# Reshaping an antibody interface on an F420-dependent NADP oxidoreductase

A tryptophan on a surface loop was the landmark of this site, with an arginine close by in the same loop and acidic side chains on the neighbouring helices and strand. The target was the coenzyme F420-dependent NADP oxidoreductase from Actinomycetes, and the binder was an antibody Fv. All structures and binding outcomes here were computed, and none was measured.

Target sequence: MEAALSSVVGIEGKTVLDATNLYGGTKPPAGFASNAEYVRSVTGGPTAKTFNANFASLFDRVPDARVWPSNLWSGDDQAKDVVERLSLDAGYEAIRLGQLTAASIQEGLAGVLFGIAQSGLGEFVYRMAPPEQL

Starting Fv: VH: QVQLQQPGSELVRPGASVKLSCKASGYTFTNRNMHWVKQRPGQGLEWIGNIAPKDGETNYNEKFKRKATLTVDTSSNTAYMELSSLTSEDSAVYFCTVTRVIYWGQGTSVTVSS VL: DVVMTQTPLSLPVSLGDQASISCRSSQSLDDPEAISQFHWYLQKPGQSPKLLIYKVSKRVSGVPDRFSGSGSGTDFTLKISRVEAEDLGVYFCSQGFDDQYTFGGGTKLEIK

Here is the predicted structure of the unmutated complex.
């Protein structure tokens, strides 16, 4: 059973947020480029990949952060308002990577995050902003 | 969903103290600092201070250091603000807010009557 | 303390007009914390302030695109391109640099 279903907000035509990742050469279900695209095929509604590129252990420290960290998302246009509202509620600025077809790239990011954390930085937050807003 | 529940009004006498409550739900109470804001009738907003529920550490606006005392009760997910030595200048609506002053309670109207 | 000076204090408009509200800070708000903590709120009578724009220019989900925020340094502006009846109320700006929050004095947007 794919862990993707444990990360969904709703089923059967409702907006679904998929927070799953691909680790260590793990592949999406056969015929899909990403877990998020598989989830959309099962649920039939607007779908986004989000919250997969932030360390869950830090979620309790972010709401009071003085500078807003970023939360990447990829998904259908109809999921935008839900993603932005939940990001704001969690203390993040939502940053859009693209349509749901970009979820495969976003799912692969776990390896990058893990590699950075293990190379001496530890668990971290990030900001993606134009240079003049850094 | 973040919710902050405050009593609607308090009627108090000059020179007395009052303890205002703010009951939180929809998030882990100890993870977010609680802020308090004053609004006098027909006037702007003044930040009073905040408290970290995790350890009770407070940070006050200097104007309110001798007026307000912030506390929390983590067993009931409730933040408190005690206002002392009340005068008519303390008659106002008092809000609690969380998450970098983004989510607001409905406010408690304090009336100091002579 | 950072003082926020908001003008005008009262802004009478006709429905459909453009409205512009200014907020000026006593010191420059150039760094990422200052930008992250600069917000606009709308308050209706008997209600708490509601977040409208955060981080200078970012609309909260569900806020119509007729609202826009802009500015940098000491000068910040909220614009409403076509005022509707639901937009009436009091607007506040805020800043929260160094965990010390201050608010503008408010602008009442009202008909005629």
């Amino acid at each position: 059973m794919e862990a993707a279903l444990s990360s969904v907000v709703g089923i059967e035509g409702k907006t679904v947020l998929d927070a799953t990742n691909l680790y260590g050469g793990t592949k999406p279900p056969a015929g899909f480029a990403s877990n998020a695209e598989y989830v959309r095929s099962v649920t039939g509604g607007p779908t986004a990949k989000t919250f997969n590129a932030n360390f869950a252990s830090l979620f309790d420290r972010v709401p009071d952060a003085r500078v807003w960290p970023s939360n990447l998302w990829s998904g259908d246009d109809q999921a935008k308002d839900v993603v932005e509202r939940l990001s704001l509620d969690a203390g993040y600025e939502a940053i859009r990577l693209g349509q749901l077809t970009a979820a495969s790239i976003q799912e692969g990011l776990a390896g990058v995050l893990f590699g950075i954390a293990q190379s001496g930085l530890g668990e971290f937050v990030y900001r993606m902003a134009p240079p003049e807003q850094l | 969903q973040v919710q902050l529940q405050q009593p609607g009004s308090e009627l108090v006498r000059p020179g007395a103290s009052v303890k205002l409550s703010c009951k939180a739900s929809g998030y882990t109470f100890t993870n977010r600092n609680m802020h308090w804001v004053k609004q006098r009738p027909g006037q702007g907003l003044e930040w009073i201070g905040n408290i970290a529920p995790k350890d009770g550490e407070t940070n006050y606006n200097e104007k309110f250091k001798r007026k307000a005392t912030l506390t929390v009760d983590t067993s009931s997910n409730t933040a408190y603000m005690e206002l002392s030595s009340l005068t008519s200048e303390d008659s106002a609506v008092y809000f609690c807010t969380v998450t970098r002053v983004i989510y607001w309670g409905q406010g408690t109207s304090v009336t100091v009557s002579s | 303390d950072v003082v926020m000076t908001q003008t005008p204090l009262s802004l009478p408009v006709s429905l459909g007009d453009q409205a512009s509200i200014s907020c000026r800070s006593s010191q420059s708000l150039d760094d990422p914390e200052a930008i992250s903590q600069f917000h606009w709120y709308l308050q209706k009578p008997g209600q708490s302030p509601k977040l409208l724009i955060y981080k200078v220019s970012k609309r909260v989900s569900g806020v119509p695109d007729r609202f826009s925020g802009s500015g940098s340094g000491t000068d910040f502006t909220l614009k409403i391109s076509r005022v509707e009846a639901e937009d009436l109320g009091v607007y506040f700006c805020s800043q929260g640099f160094d965990d010390q929050y201050t608010f503008g004095g408010g602008t009442k947007l009202e008909i005629k």

Residues are numbered sequentially along each chain, not by an antibody convention. Binder residues are marked heavy or light.

In the starting model, target Trp68 was surrounded by heavy Arg100 and Ile102 and light Ser36, Tyr54 and Lys55. Heavy CDR-H1 lay along target Asp60, Pro63 and Asp64, while light CDR-L1 met target Arg66. Each design added swaps to the baseline, the best sequence up to that point, and was compared with it.

## Design 1

Heavy R32L + light Y101T ranked far worse than the starting Fv. In CDR-H1, heavy Arg32 had rested on target Pro63 and hydrogen-bonded to the backbone of Asp89, a bond that a leucine side chain cannot make. Light Tyr101, in CDR-L3, had no consistent contact. The variant could not be placed reliably on the target, so its contacts could not be read. Both swaps were dropped.

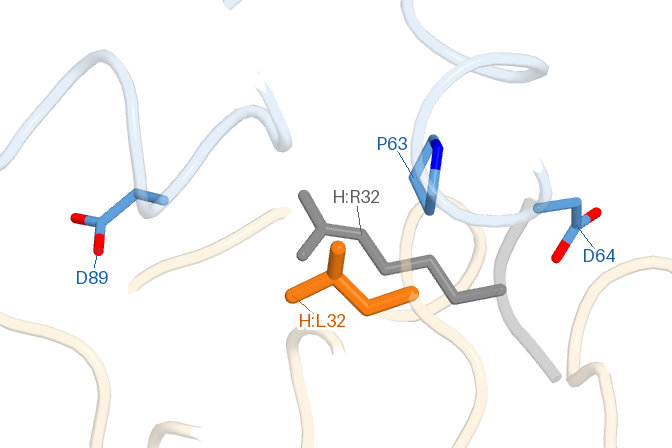
Heavy R32L near target Pro63, Asp64 and Asp89, with the old side chain gray, the new one orange and target residues blue. In every panel, a dashed line is a polar contact in that particular model; only those that persist from model to model count as bonds in the text.

## Design 2

With heavy R100F + I102V, both in CDR-H3, the Fv was a much poorer predicted binder. Heavy Arg100 had donated hydrogen bonds to the backbone of target Val62, Pro63, Ala65 and Gly91, and both original residues had leaned on Trp68. Phenylalanine offers backbone carbonyls no donor, and valine is shorter than isoleucine. Either could have hurt, but again no dependable binding geometry emerged. The baseline stayed.

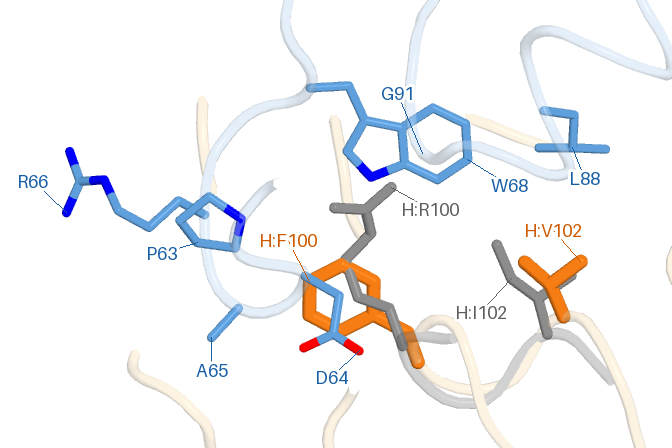
Heavy R100F + I102V with target Pro63 to Arg66, Trp68, Leu88 and Gly91.

## Design 3

Light D31T + P32V, in CDR-L1, was favored by the calculation. Light Pro32 had touched target Leu134, whereas valine reached both Leu134 and Val67, a suitable pairing of aliphatic side chains. Light position 31 made no lasting contact as either residue, and light Lys58 stopped packing against target Glu93. The wider hydrophobic contact may have helped, although removing a charge or freeing the loop from proline could also have contributed. This became the baseline.

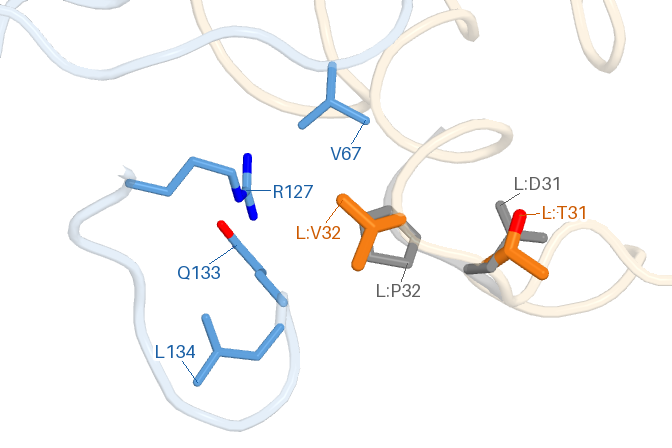
Light D31T + P32V beside target Val67, Arg127, Gln133 and Leu134.

## Design 4

The modelled interaction got weaker with light Y54L + S61Q. Leucine at framework position 54 still met target Trp68 and Leu88, as the tyrosine had. In CDR-L2, light Ser61 had hydrogen-bonded to target Asp81, while glutamine only lay against Asp81 and Arg85. Light Ser36 gained a contact with target Val67. Losing the hydrogen bond or the broad aromatic face could explain the decline, and neither swap was kept.

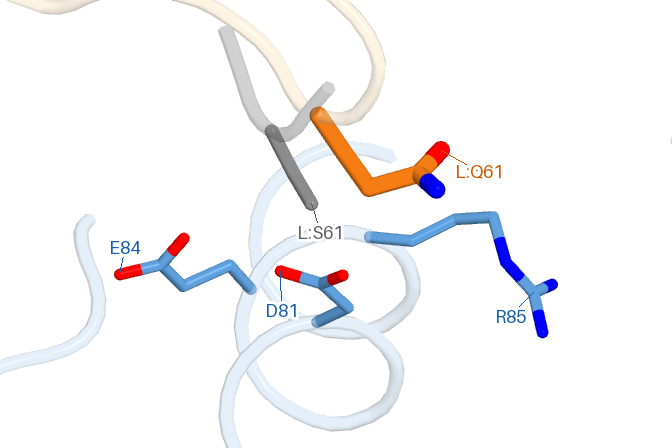
Light S61Q facing target Asp81, Glu84 and Arg85.

## Design 5

Light V32P + Q37L ranked worse. The restored proline contacted target Val67, Gln133 and Leu134, so it did not lack partners. Light Gln37, also in CDR-L1, had lain against target Arg66 and hydrogen-bonded to its backbone, but leucine only grazed that residue. The missing amide was a plausible cause, though the design also undid part of the previous improvement. The baseline was unchanged.

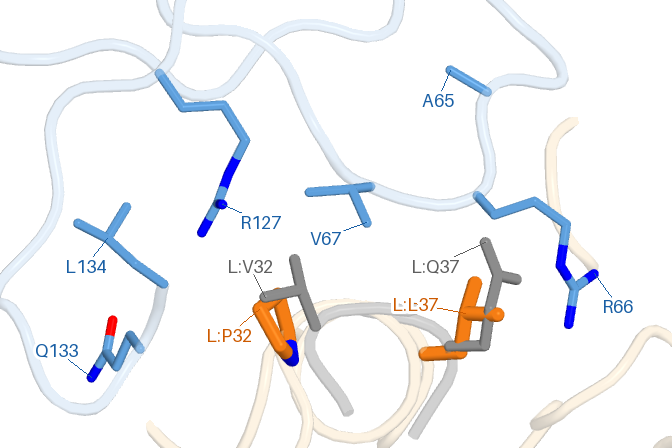
Light V32P + Q37L near target Ala65 to Val67, Arg127, Gln133 and Leu134.

## Design 6

Heavy N31D + light Y101W left the ranking about where it was. Heavy Asp31 kept the asparagine's contact with target Asp60 but put like charges together, while heavy Lys54 gained a salt bridge to Asp60. In the baseline, light Tyr101 hydrogen-bonded to target Arg66, and tryptophan made no consistent contact. Arg66 also lost its bonds to light Gly96 and Asp99 but paired with light Asp98 instead. Gains and losses may have cancelled, and the swaps were not carried forward.

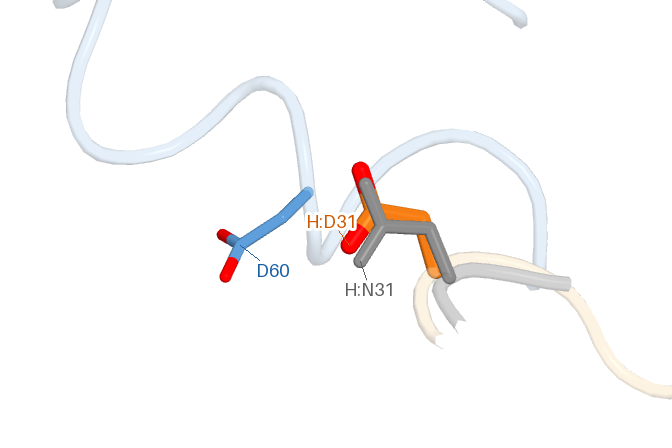
Heavy N31D next to target Asp60.

## Design 7

Heavy N33K + light S36D gave a better predicted binder. In CDR-H1, heavy Lys33 kept the asparagine's packing and backbone hydrogen bond to target Asp64. It formed no salt bridge, though its charge suited that acidic neighbourhood.

The visible change was in CDR-L1. Light Ser36 had bonded to target Trp68 through its own backbone. Aspartate kept that bond, added one to the Trp68 backbone, packed against Val67 and Trp68, and formed a salt bridge with Arg127. A short carboxylate appeared to fit well there, but neither swap was tested alone. Both entered the baseline.

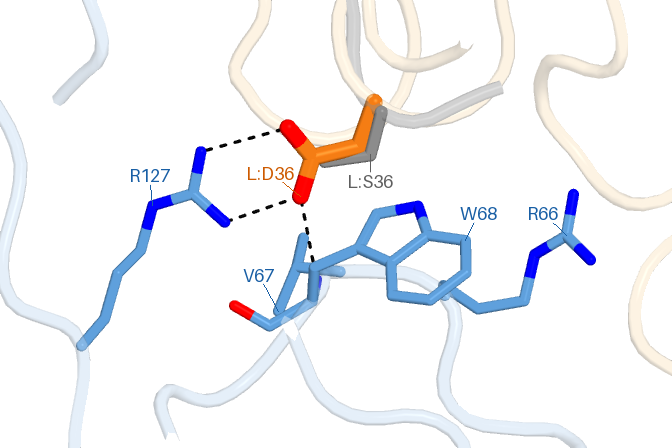
Light S36D among target Arg66, Val67, Trp68 and Arg127.

## Design 8

The calculation disfavored heavy R100K + light E33Q. Heavy Arg100 had been bonding to the backbone of target Pro63, Ala65, Val67 and Gly91. Lysine, lacking the broad guanidinium group, held only the Ala65 bond and the packing on Trp68. In CDR-L1, neutral light Gln33 stayed against target Arg66 but gave up the glutamate's salt bridge, and light Gly96, Asp99 and Tyr101 lost their bonds to Arg66 too. With losses in both places, the cause was ambiguous. The baseline stood.

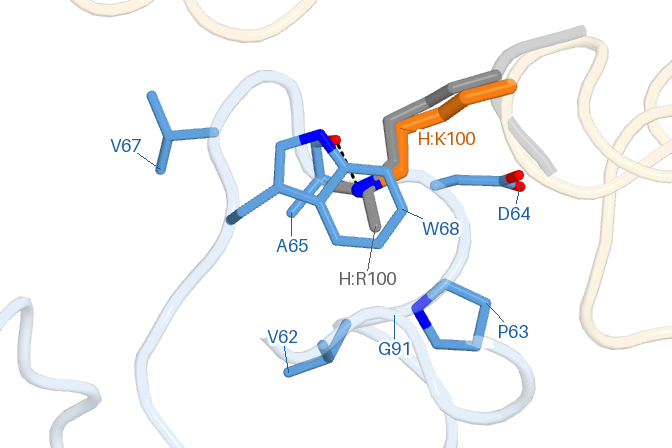
Heavy R100K with target Val62 to Ala65, Val67, Trp68 and Gly91.

## Design 9

Heavy T99V + light D99E made little difference to the ranking. In CDR-H3, heavy Thr99 had only brushed target Pro63, and the similarly sized valine brushed Leu88, Asp89 and Gly91 as well. In CDR-L3, the longer light Glu99 rested against target Arg66 without the aspartate's salt bridge, suggesting that this particular ion pair was dispensable. Neither swap was adopted.

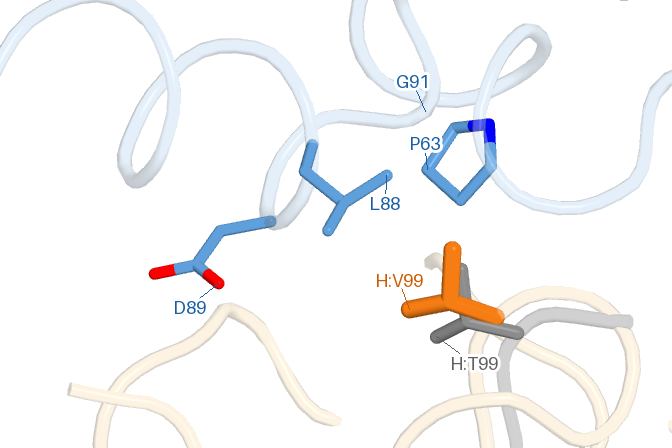
Heavy T99V near target Pro63, Leu88, Asp89 and Gly91.

## Design 10

Light F97Y + Y101D, both in CDR-L3, weakened the modelled interaction. Light position 97 was only marginally in touch with target Arg66 before and after. Light Asp101 lost the tyrosine's hydrogen bond to Arg66 and formed no salt bridge in return. Heavy Arg100 also lost its bond to target Pro63 and its packing on Asp64 and Ala65. Since tryptophan had been tolerated at light 101 without bonding to Arg66, aromatic bulk there may have supported the neighbouring loops. The swaps were discarded.

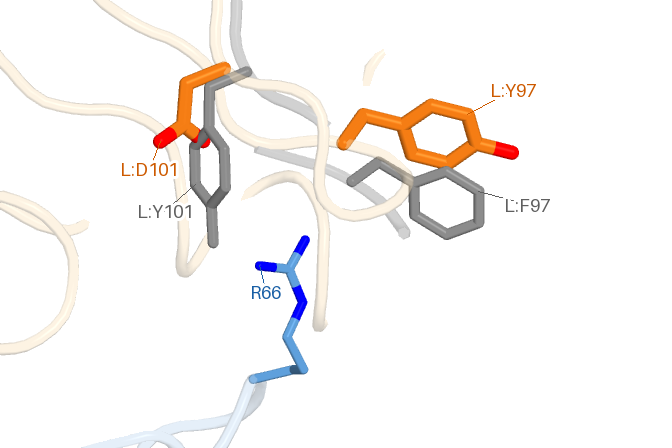
Light F97Y + Y101D beside target Arg66.

## Design 11

Light V32P + Q37K was a poorer predicted binder. This time the proline touched only target Leu134. Light Lys37 lay against target Arg66 without the glutamine's backbone hydrogen bond, bringing a positive side chain to a positive partner. Light Gly96 and Asp99 lost their bonds to Arg66, and heavy Arg100 came away from Ala65 packing. As in design 5, the proline's effect could not be separated from the loss of light Gln37. The baseline was retained.

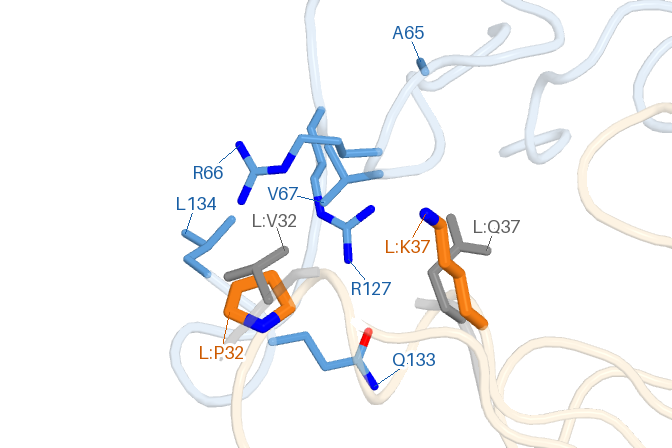
Light V32P + Q37K with target Ala65 to Val67, Arg127, Gln133 and Leu134.

## Design 12

Heavy R100K + light D98E ranked about level with the baseline. Of the arginine's backbone bonds, heavy Lys100 again kept only the one to target Ala65, and it packed against Asp64 and Trp68. Light position 98, in CDR-L3, skimmed target Arg66 as either acid. Lysine could therefore serve at heavy 100, which pointed to light E33Q as the likelier problem in design 8, unless D98E compensated here. Nothing was carried forward.

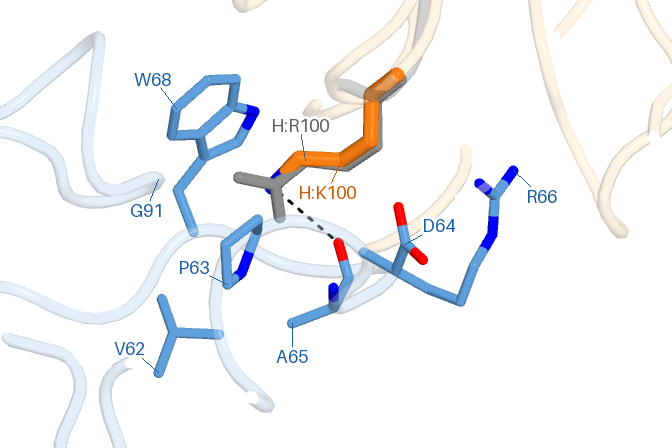
Heavy R100K among target Val62 to Arg66, Trp68 and Gly91.

## Design 13

Heavy R32W + light D98N was disfavored by the calculation. Heavy Trp32 spread over target Pro63, Asp64, Ala90 and Gly91 but lacked the arginine's bond to the Asp89 backbone. Heavy Asn31 gained contact with target Pro63, and heavy Lys54 bonded to the Asp60 backbone. Heavy Arg100 shifted onto Gly91, losing its Pro63 bond and its packing on Asp64 and Ala65. Light Asn98 remained peripheral to target Arg66. Extra packing apparently did not replace the polar contacts, and the baseline held.

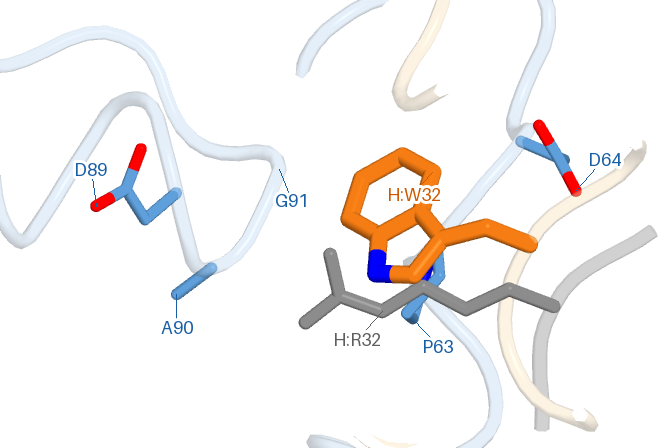
Heavy R32W against target Pro63, Asp64 and Asp89 to Gly91.

## Design 14

With heavy R32Q + I102V, the modelled interaction got weaker. Heavy Gln32 stayed on target Pro63 but, being shorter and neutral, did not bond to the Asp89 backbone. Heavy Val102 kept the isoleucine's contact with target Trp68 and added Leu88. The arginine's loss was the more visible cost, though the valine may have shared responsibility. Neither swap was kept.

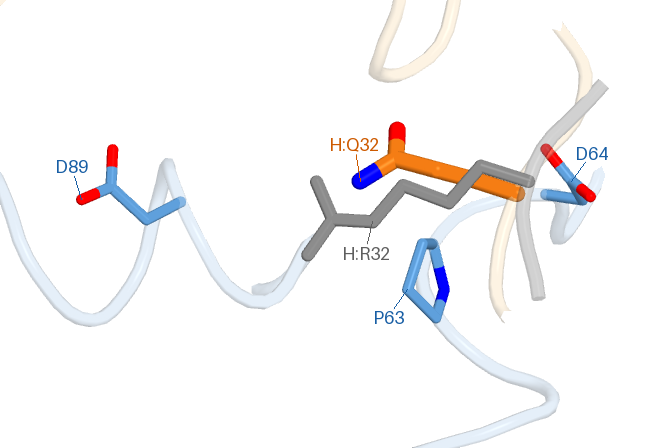
Heavy R32Q near target Pro63, Asp64 and Asp89.

## The resulting Fv

Design 7 was the best overall, carrying heavy N33K and light D31T + P32V + S36D. It ranked far better than the start, with moderate confidence in its predicted interface.

Final Fv: VH: QVQLQQPGSELVRPGASVKLSCKASGYTFTNRKMHWVKQRPGQGLEWIGNIAPKDGETNYNEKFKRKATLTVDTSSNTAYMELSSLTSEDSAVYFCTVTRVIYWGQGTSVTVSS VL: DVVMTQTPLSLPVSLGDQASISCRSSQSLDTVEAIDQFHWYLQKPGQSPKLLIYKVSKRVSGVPDRFSGSGSGTDFTLKISRVEAEDLGVYFCSQGFDDQYTFGGGTKLEIK

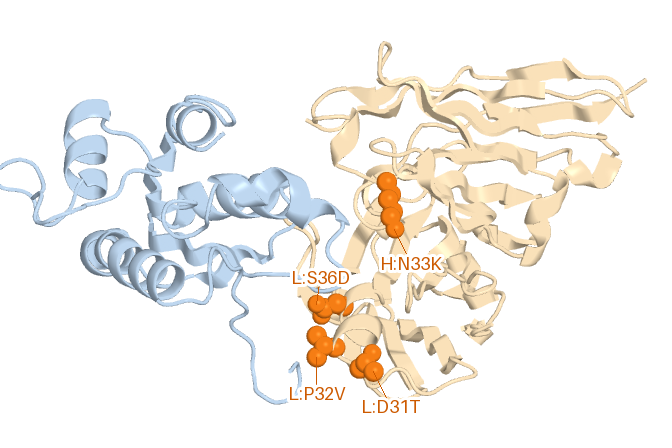
The final complex, with the target pale blue, the binder pale orange and side chains that differ from the start as orange spheres.

## What this target wants from a binder

The predictions favored enclosing target Trp68 with heavy Ile102 and Arg100 and light Tyr54 and Lys55. They favored long, positive hydrogen-bond donors facing the target's backbone: arginine at heavy 32, and arginine or possibly lysine at heavy 100. Heavy Lys33 sat at target Asp64, heavy Tyr103 bonded to Asp89, and light Lys55 and Lys58 paired with Glu93.

Along the target's Arg66 loop, the preferred light residues were Val32 for the Val67 and Leu134 patch, Asp36 for Arg127, Glu33 for the charge of Arg66 and Gln37 for its backbone. An aromatic residue at light 101 and a small hydroxyl at light 61 also belonged to the better designs.

The calculations argued against trading these polar contacts for hydrophobic bulk, neutralizing light Glu33 or returning proline to light 32 while replacing Gln37. Because every swap came with a partner, each preference remains an inference.